# A nanobody at the loop and strand of an ABM domain

A histidine sits in a loop of the target, a bacterial ABM domain-containing protein, between a short helix and a strand. The binder is a nanobody modelled against this site. Every structure and outcome here comes from computation, and none has been checked by experiment.

Target sequence: MSGVTLTGTLTCATTGEAALVRRLLPAHIAASRAEPGCLRFDVTPRACGRVWDVSEEFTCADAFDAHQRRTQASLWGSATAHITRAFTRSEGPAG

Starting binder: QVQLQESGGGLVQAGGSLRLSCAASGTISGIYATGWYRQAPGKERELVASILSNGKTLYADSVKGRFTISRDNAKNTVYLQMNSLKPEDTAVYYCAVAKFGPGNEYTLKRYWGQGTQVTVSS

Structure prediction before any mutation:
């Protein structure tokens, strides 16, 4: 099985967007880490308070796809839909 | 690339209504969300309302019940109906899209219109 890794940044344009991310992110992280096939889910703020480093890993494409569907349906997904993302997906051995 | 044209701004008395339009043209594939932001003098730009590609809408608390966002897919146009306007709503209103690049569903960039002035007099 090929695992899936997603890495990159989430960049807020305003303090309001950053406050929104800070408020909603804990529940999003907890839900993501509880999903079957989630190996790693880290979203860490940079010192500036406007950018988060994102590092996700899932056991397989099916697990990642399920995560994407849940995320899009969630309050996190809709409320942060405008926030700039620069992610790279890669595949490789799980684990 | 994508171009955004706002219209519908102007001067209105408190309690009045305006409808803003944002027409998208050019490379419009990959638009994930379209939103209206506003910037009052001396303040940071803030999200007012947005509509996602799946039709879901979001509103800032300060405009809930007064503003309605809608989309006409045939015209590639998003509207903001603003009712019960208050002097505090005075700002430059900007249309913005969040859009994926060609062949890259993991990079989402934001593109802005030029803005349209809304002035609400008391």
């Amino acid at each position: 099985m090929s695992g899936v890794t997603l890495t990159g940044t989430l960049t807020c344009a305003t303090t309001g967007e950053a406050a929104l991310v800070r408020r909603l992110l804990p529940a999003h992280i907890a839900a993501s880490r509880a999903e079957p096939g989630c190996l790693r889910f880290d979203v860490t703020p940079r010192a500036c308070g406007r950018v988060w480093d994102v590092s996700e890993e899932f056991t397989c494409a099916d697990a990642f796809d399920a995560h994407q569907r849940r995320t899009q349906a969630s309050l996190w997904g809709s409320a942060t839909a405008h926030i700039t993302r620069a992610f790279t997906r890669s595949e490789g051995p799980a684990g | 690339q994508v171009q955004l044209q706002e219209s519908g701004g102007g001067l209105v008395q408190a309690g009045g209504s305006l409808r803003l339009s944002c027409a998208a043209s050019g490379t419009i594939s990959g638009i994930y969300a379209t939103g209206w932001y506003r910037q009052a003098p001396g303040k940071e730009r803030e999200l007012v309302a947005s509509i996602l590609s799946n039709g879901k809408t979001l509103y800032a608390d300060s405009v809930k019940g007064r503003f309605t966002i809608s989309r006409d897919n045939a015209k590639n146009t998003v509207y903001l109906q603003m009712n019960s306007l208050k002097p505090e709503d005075t700002a430059v209103y900007y249309c913005a899209v969040a859009k994926f690049g060609p062949g890259n569903e993991y990079t989402l960039k934001r593109y802005w219109g030029q803005g349209t002035q809304v002035t609400v007099s008391s």

Numbering runs sequentially along each chain, not by an antibody scheme. At the start, binder A33, L47 and A98 surround that histidine, target H82. The binder's CDR2 covers target S78 to A81, while its CDR3 pairs with the strand from R85 to R89. Each step mutates the best design so far.

## CDR3 and the target strand

Problem 1. In predicted binding, is the F100L variant an improvement or a regression over the starting design?

Solution. A regression. Neither phenylalanine nor leucine at this CDR3 position keeps a lasting contact with the target, so contacts do not explain the decline.

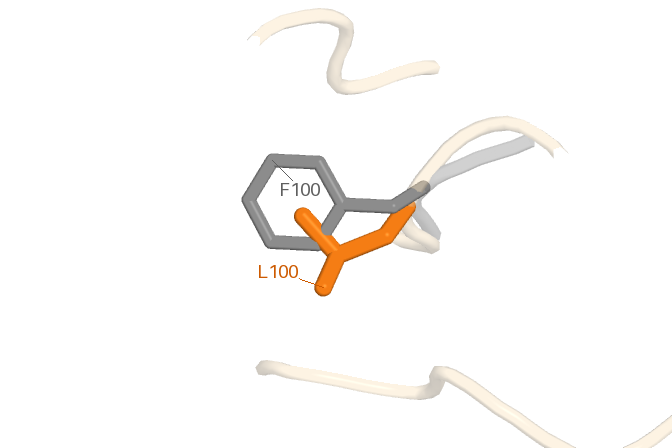
F100L, with no target residue near enough to draw; close-ups show old side chains in gray, new ones in orange and target residues in blue. Dashes in these pictures mark polar contacts in a single prediction; a bond that most other predictions lack is treated as absent in the text.

Problem 2. If we introduce L108I, should we expect the binder to improve?

Solution. No, expect a decline. Both residues rest against target R85 and pair with its backbone. Binder Y32 and N104 even gain hydrogen bonds to the backbones of target A81 and F87. The contacts show no cause, though isoleucine branches closer to the backbone and may fit less comfortably.

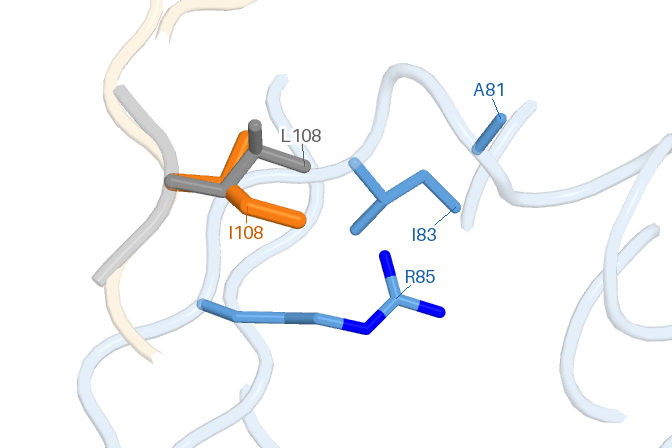
L108I beside target A81, I83 and R85.

Problem 3. Do N104K, Y106D and T107R together weaken predicted binding?

Solution. Yes, greatly, and the variant cannot be placed reliably on the target. Binder N104 and T107 only graze the strand, but Y106 lies against target L6, F64, F87 and R89. A small, charged aspartate is a poor substitute on that largely hydrophobic patch. This is a plausible cause, although the mutations are not separated.

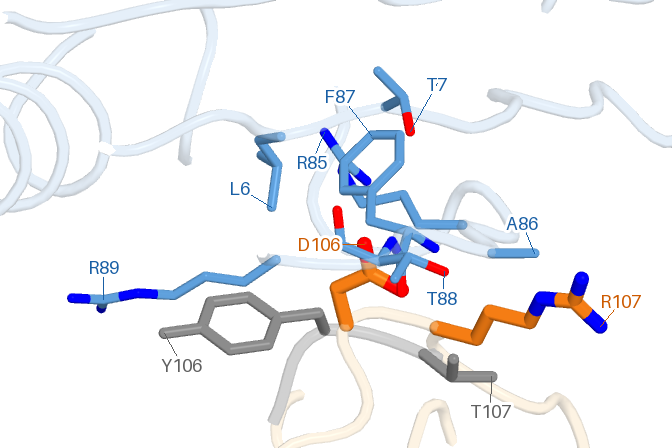
Y106D and T107R, overlaid on the earlier pose, near target L6 and R85 to R89.

## Around target A81 and H82

Problem 4. Is the variant with L52F and A98T a predicted improvement or a regression?

Solution. A large regression, with no dependable model of the complex. In the starting design, CDR2 residue L52 fits against target S78 and A81, and CDR3 residue A98 against H82. Both replacements add bulk, so crowding at either site is possible.

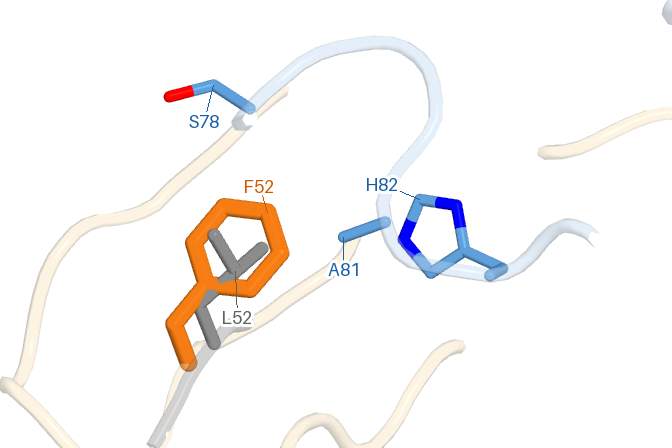
L52F beside target S78, A81 and H82.

Problem 5. If we introduce A98T and L108R, should we expect tighter binding?

Solution. Yes, improvement is expected, and this becomes the best design so far. Binder T98 still rests against target H82. R108 keeps the backbone pairing and side-chain contact with target R85 and adds a hydrogen bond to the backbone of A81. Its long arm can pack and donate a hydrogen bond, which may offset the nearby positive charge of R85. Neither mutation earns the credit alone, but tolerance of T98 here casts suspicion on L52F in step 4.

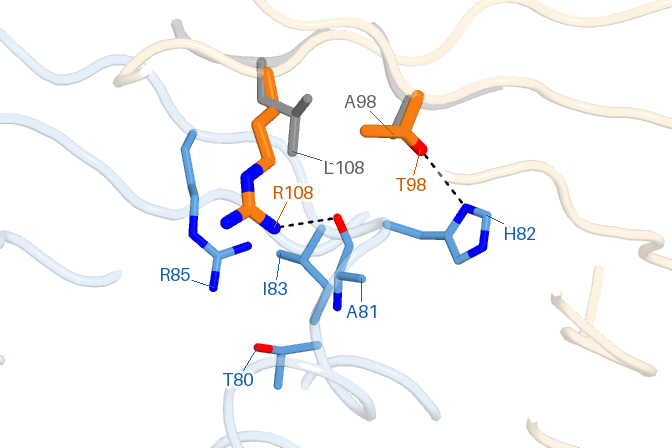
L108R and A98T near target A81, H82 and R85.

Problem 6. Do T98S and R108L make this a weaker binder in the model?

Solution. No, predicted binding is about unchanged, so T98 and R108 stay. L108 gives up the hydrogen bond to the backbone of target A81 but removes the like-charge pairing with R85. Meanwhile binder S98 bonds to that A81 backbone and still touches H82. These changes may offset one another.

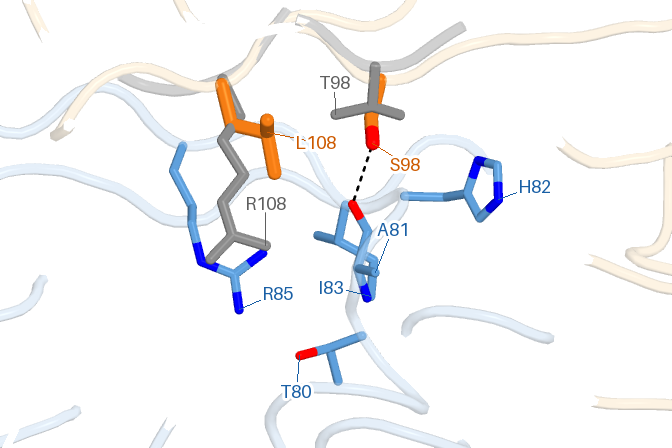
R108L and T98S near target A81, H82 and R85.

Problem 7. In predicted binding, is R108N an improvement or a regression?

Solution. Neither; it performs on par, and R108 is kept. Asparagine loses the bond to target A81 but hydrogen-bonds to the backbones of I83 and R85 and touches T84 and R85. Binder Y32 picks up a bond to the A81 backbone, while L52 loses touch with A81. Position 108 apparently does not need a positive charge.

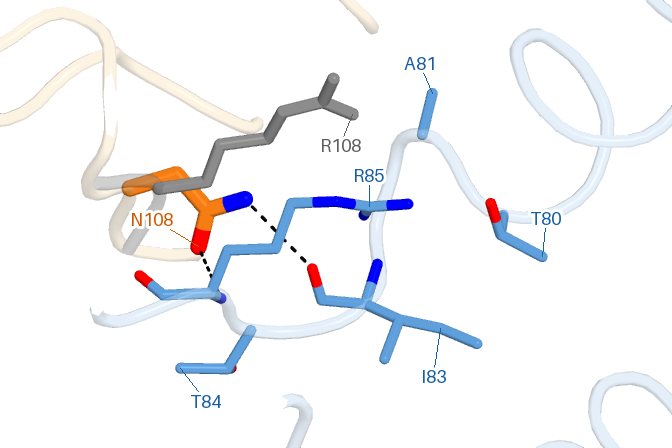
R108N beside target A81, I83, T84 and R85.

Problem 8. If we introduce Y32T and R108Y, should we expect the binder to improve?

Solution. No, expect a decline. In CDR1, T32 trades the ring's contact with target A81 for a hydrogen bond to its backbone. Y108 lies against A81 and R85 but lacks the arginine's bond to A81. Binder Y37 and T98 gain contacts, while K56 and R110 lose packing and Y106 loses its backbone pairing with target F87. That disturbed pairing may matter, but either mutation could be responsible.

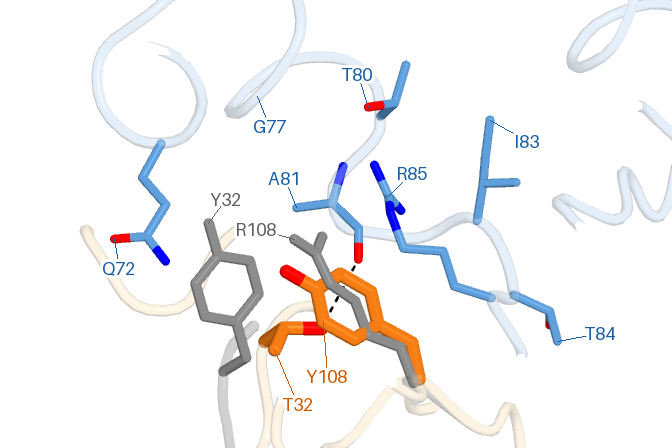
R108Y and Y32T near target T80, A81, T84 and R85.

## The strand from R85 to R89

Problem 9. Does Y106W weaken predicted binding?

Solution. No, it is about unchanged, and Y106 stays. Tryptophan covers the same target residues, L6, F64, F87 and R89, and preserves the backbone pairing with F87. It also reaches Q68 but loses the hydrogen bond to R89. This suggests that a broad aromatic face matters more than that particular bond.

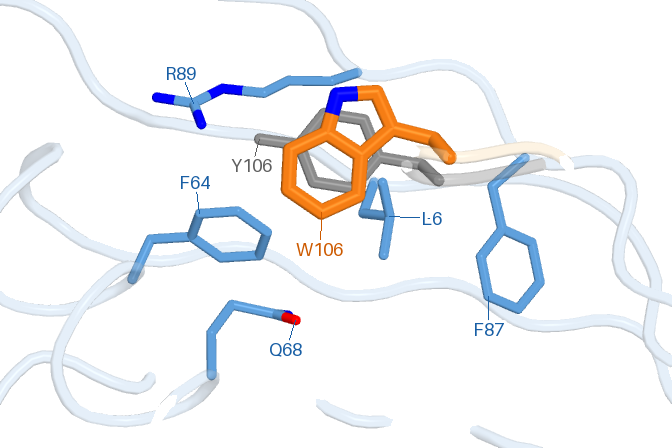
Y106W among target L6, F64, Q68, F87 and R89.

Problem 10. Is R108A a predicted improvement or a regression?

Solution. A regression. Alanine retains the backbone pairing with target R85 but is too short to lie along that residue or reach A81. Binder K56 also loses its hold on target S78, although T98 gains a bond to the H82 backbone. The side chain at 108 seems to contribute beyond the strand pairing.

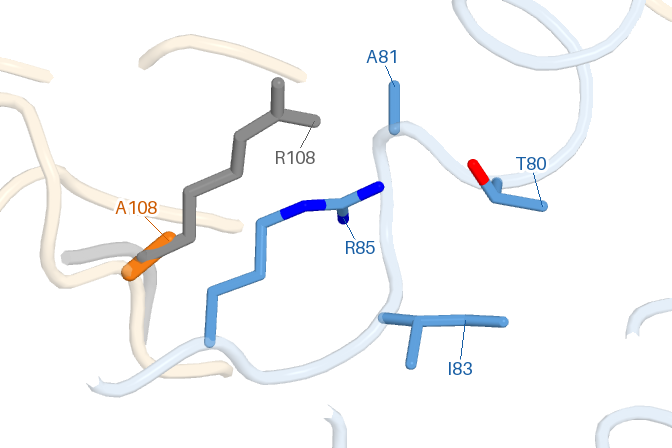
R108A near target T80, A81, I83 and R85.

## CDR3 and the neighbouring loops

Problem 11. If we introduce L52Y, N104Y and R110H, should we expect tighter binding?

Solution. No, expect a steep decline, with no trustworthy placement on the target. In the best design so far, binder L52 touches target S78 and A81, and N104 bonds to the F87 backbone. R110 forms a salt bridge with target E17 while lying against H82 and bonding to its backbone. Histidine, shorter and mostly neutral, is unlikely to do all that. Position 52 also receives a ring again, so blame cannot be assigned.

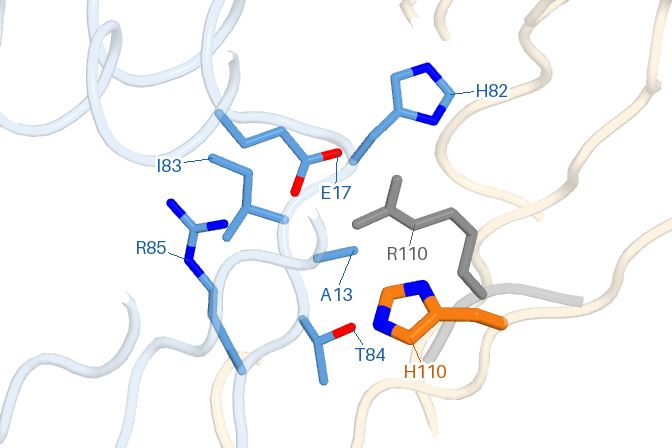
R110H, overlaid on the earlier pose, near target E17, H82 and I83.

Problem 12. Do T34N, N104H and R108D make this a weaker binder in the model?

Solution. Yes, far weaker, and its position on the target becomes uncertain. Binder T34 in CDR1 has no lasting target contact, whereas N104 and R108 bond to the backbones of F87 and A81. Aspartate might seem a natural partner for target R85, but it cannot donate a side-chain hydrogen bond to a backbone carbonyl. Any benefit from its charge fails to show in this combination.

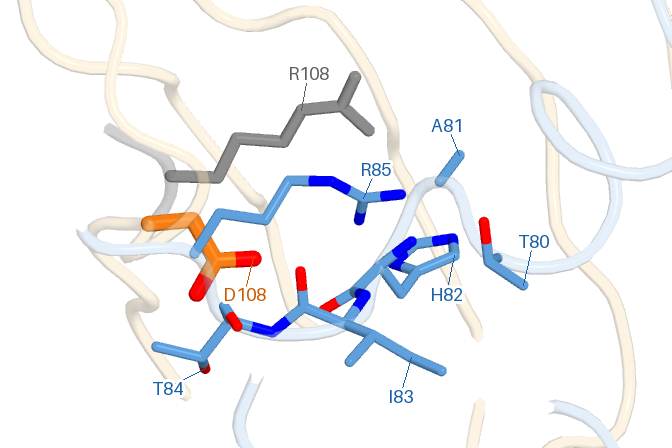
R108D, overlaid on the earlier pose, near target A81, I83 and R85.

Problem 13. In predicted binding, is the variant with F100L and R108L an improvement or a regression?

Solution. A large regression. Position 100 still has no lasting contact. L108 holds target R85 but loses the bond to A81, while binder T98 and T107 gain contacts with H82 and A86. Leucine at 108 is tolerated alongside S98 and F100 in step 6, so its effect may depend on its neighbours. The contacts do not account for so large a drop.

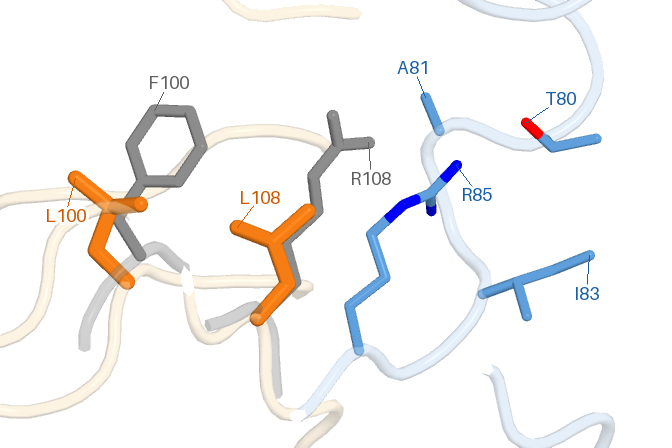
R108L and F100L, with target T80, A81, I83 and R85.

Problem 14. If we introduce S53R, E105P and T107I, should we expect the binder to improve?

Solution. Yes, improvement is expected, and all three mutations are carried forward. Binder positions 53, in CDR2, and 105 have no lasting target contact before or after. I107, like the threonine, only brushes target R85, A86 and F87. The contacts leave the gain unexplained. Proline may stiffen CDR3 and isoleucine suits an extended strand, but neither is tested alone.

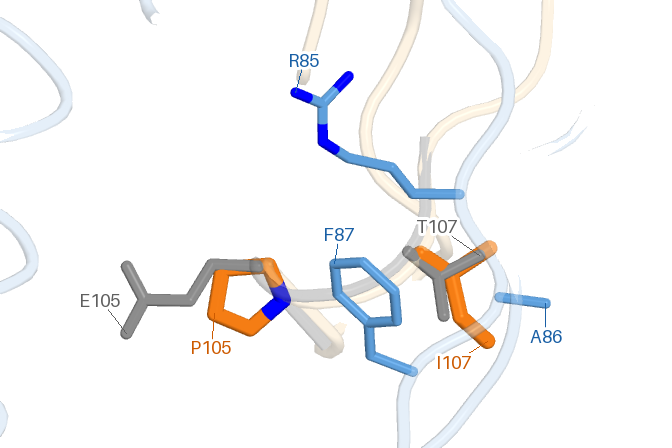
T107I and E105P near target R85, A86 and F87.

Problem 15. Does F100L weaken predicted binding in this design?

Solution. No, it strengthens it, giving a new best design so far. L100 still makes no lasting target contact, but binder N104 regains its hydrogen bond to the backbone of target F87. Since the same mutation hurts in step 1, it probably acts through the shape of CDR3, which now includes P105 and I107.

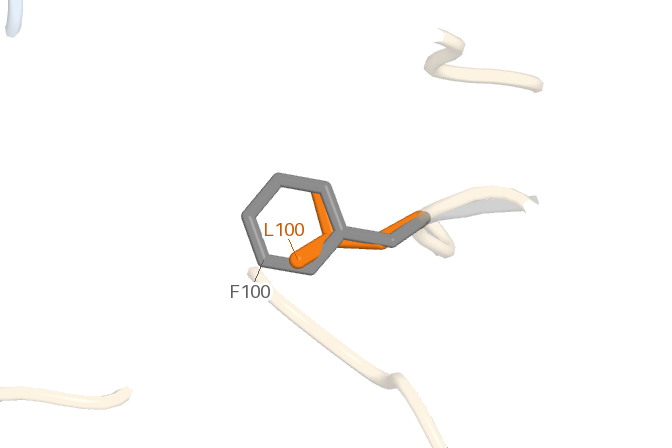
F100L, with no target residue close enough to be drawn.

Problem 16. Is the variant with Y106N and R108W a predicted improvement or a regression?

Solution. A large regression. Both positions keep their backbone pairing, but N106 abandons the side-chain contacts with target L6, F64, F87 and R89. W108 rests on R85 without bonding to A81. Binder N104 loses its bond to target F87 and L58 its contact with S78, while T98 gains a bond to the H82 backbone. The uncovered hydrophobic patch is the likeliest cause, though W108 may contribute.

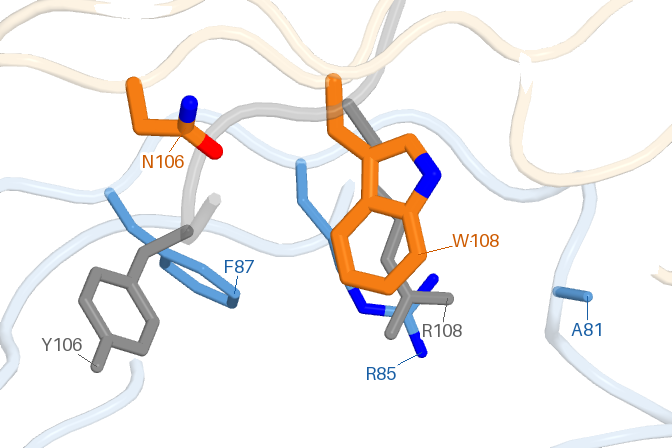
Y106N and R108W near target A81, R85 and F87, with the old binder overlaid on the new pose.

Problem 17. If we introduce K56H, N104D and R110K, should we expect tighter binding?

Solution. No, expect a steep decline. In CDR2, H56 only skims target S78, and D104 loses the bond to the F87 backbone. K110 keeps the salt bridge to target E17 and the bond to the H82 backbone, but no longer lies against H82, perhaps because it lacks arginine's flat head. Binder E44 loses touch with target T14, and new contacts from Y37, T98 and I107 do not make up the difference. The three mutations cannot be disentangled.

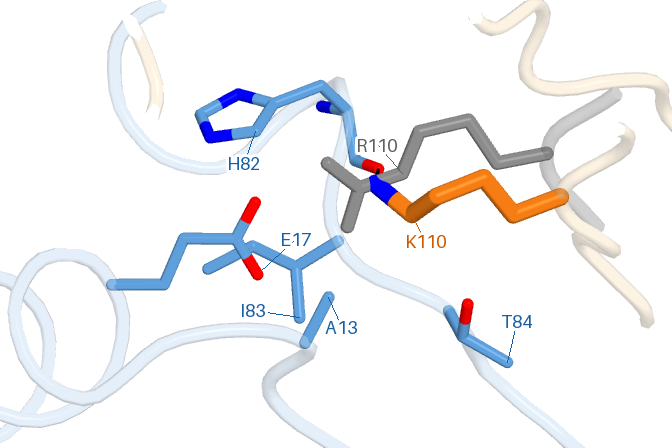
R110K near target A13, E17, H82 and I83.

## The whole interface

The best design overall comes from step 15 and carries S53R, A98T, F100L, E105P, T107I and L108R. It is predicted to bind far better than the start, with a confidently modelled interface.

Final binder: QVQLQESGGGLVQAGGSLRLSCAASGTISGIYATGWYRQAPGKERELVASILRNGKTLYADSVKGRFTISRDNAKNTVYLQMNSLKPEDTAVYYCAVTKLGPGNPYIRKRYWGQGTQVTVSS

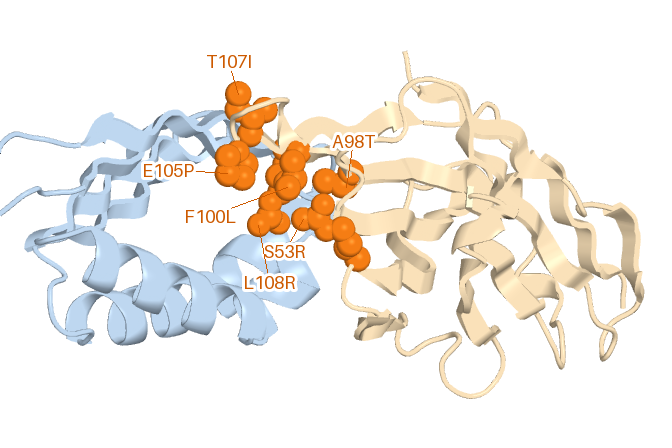
The final complex, with the target in pale blue, the binder in pale orange and side chains that differ from the start as orange spheres.

The predictions favor a CDR3 paired with the backbone of target R85 and F87. Binder position 106 suits a large aromatic, tyrosine or tryptophan, over target L6, F64 and F87. Position 108 suits arginine or asparagine, which touch R85 and bond to nearby backbone. Leucine there depends on context, while isoleucine and alanine do worse.

Around target H82, the favored design has a small hydroxyl side chain at binder 98 and an arginine at 110 that also reaches target E17. Binder L52, K56 and L58 cover the helix at target S78, and N104 bonds to F87. Framework residues Y37 and L47 at H82, and E44 at target T15 and R50, complete the site but are never varied.

The predictions argue against small polar residues at 106, rings at 52 or 108, and replacing N104 or R110, although all of these are tested only in combination. They favor L100 only in the later design containing R53, P105 and I107, so even residues without lasting target contacts need to be judged in context.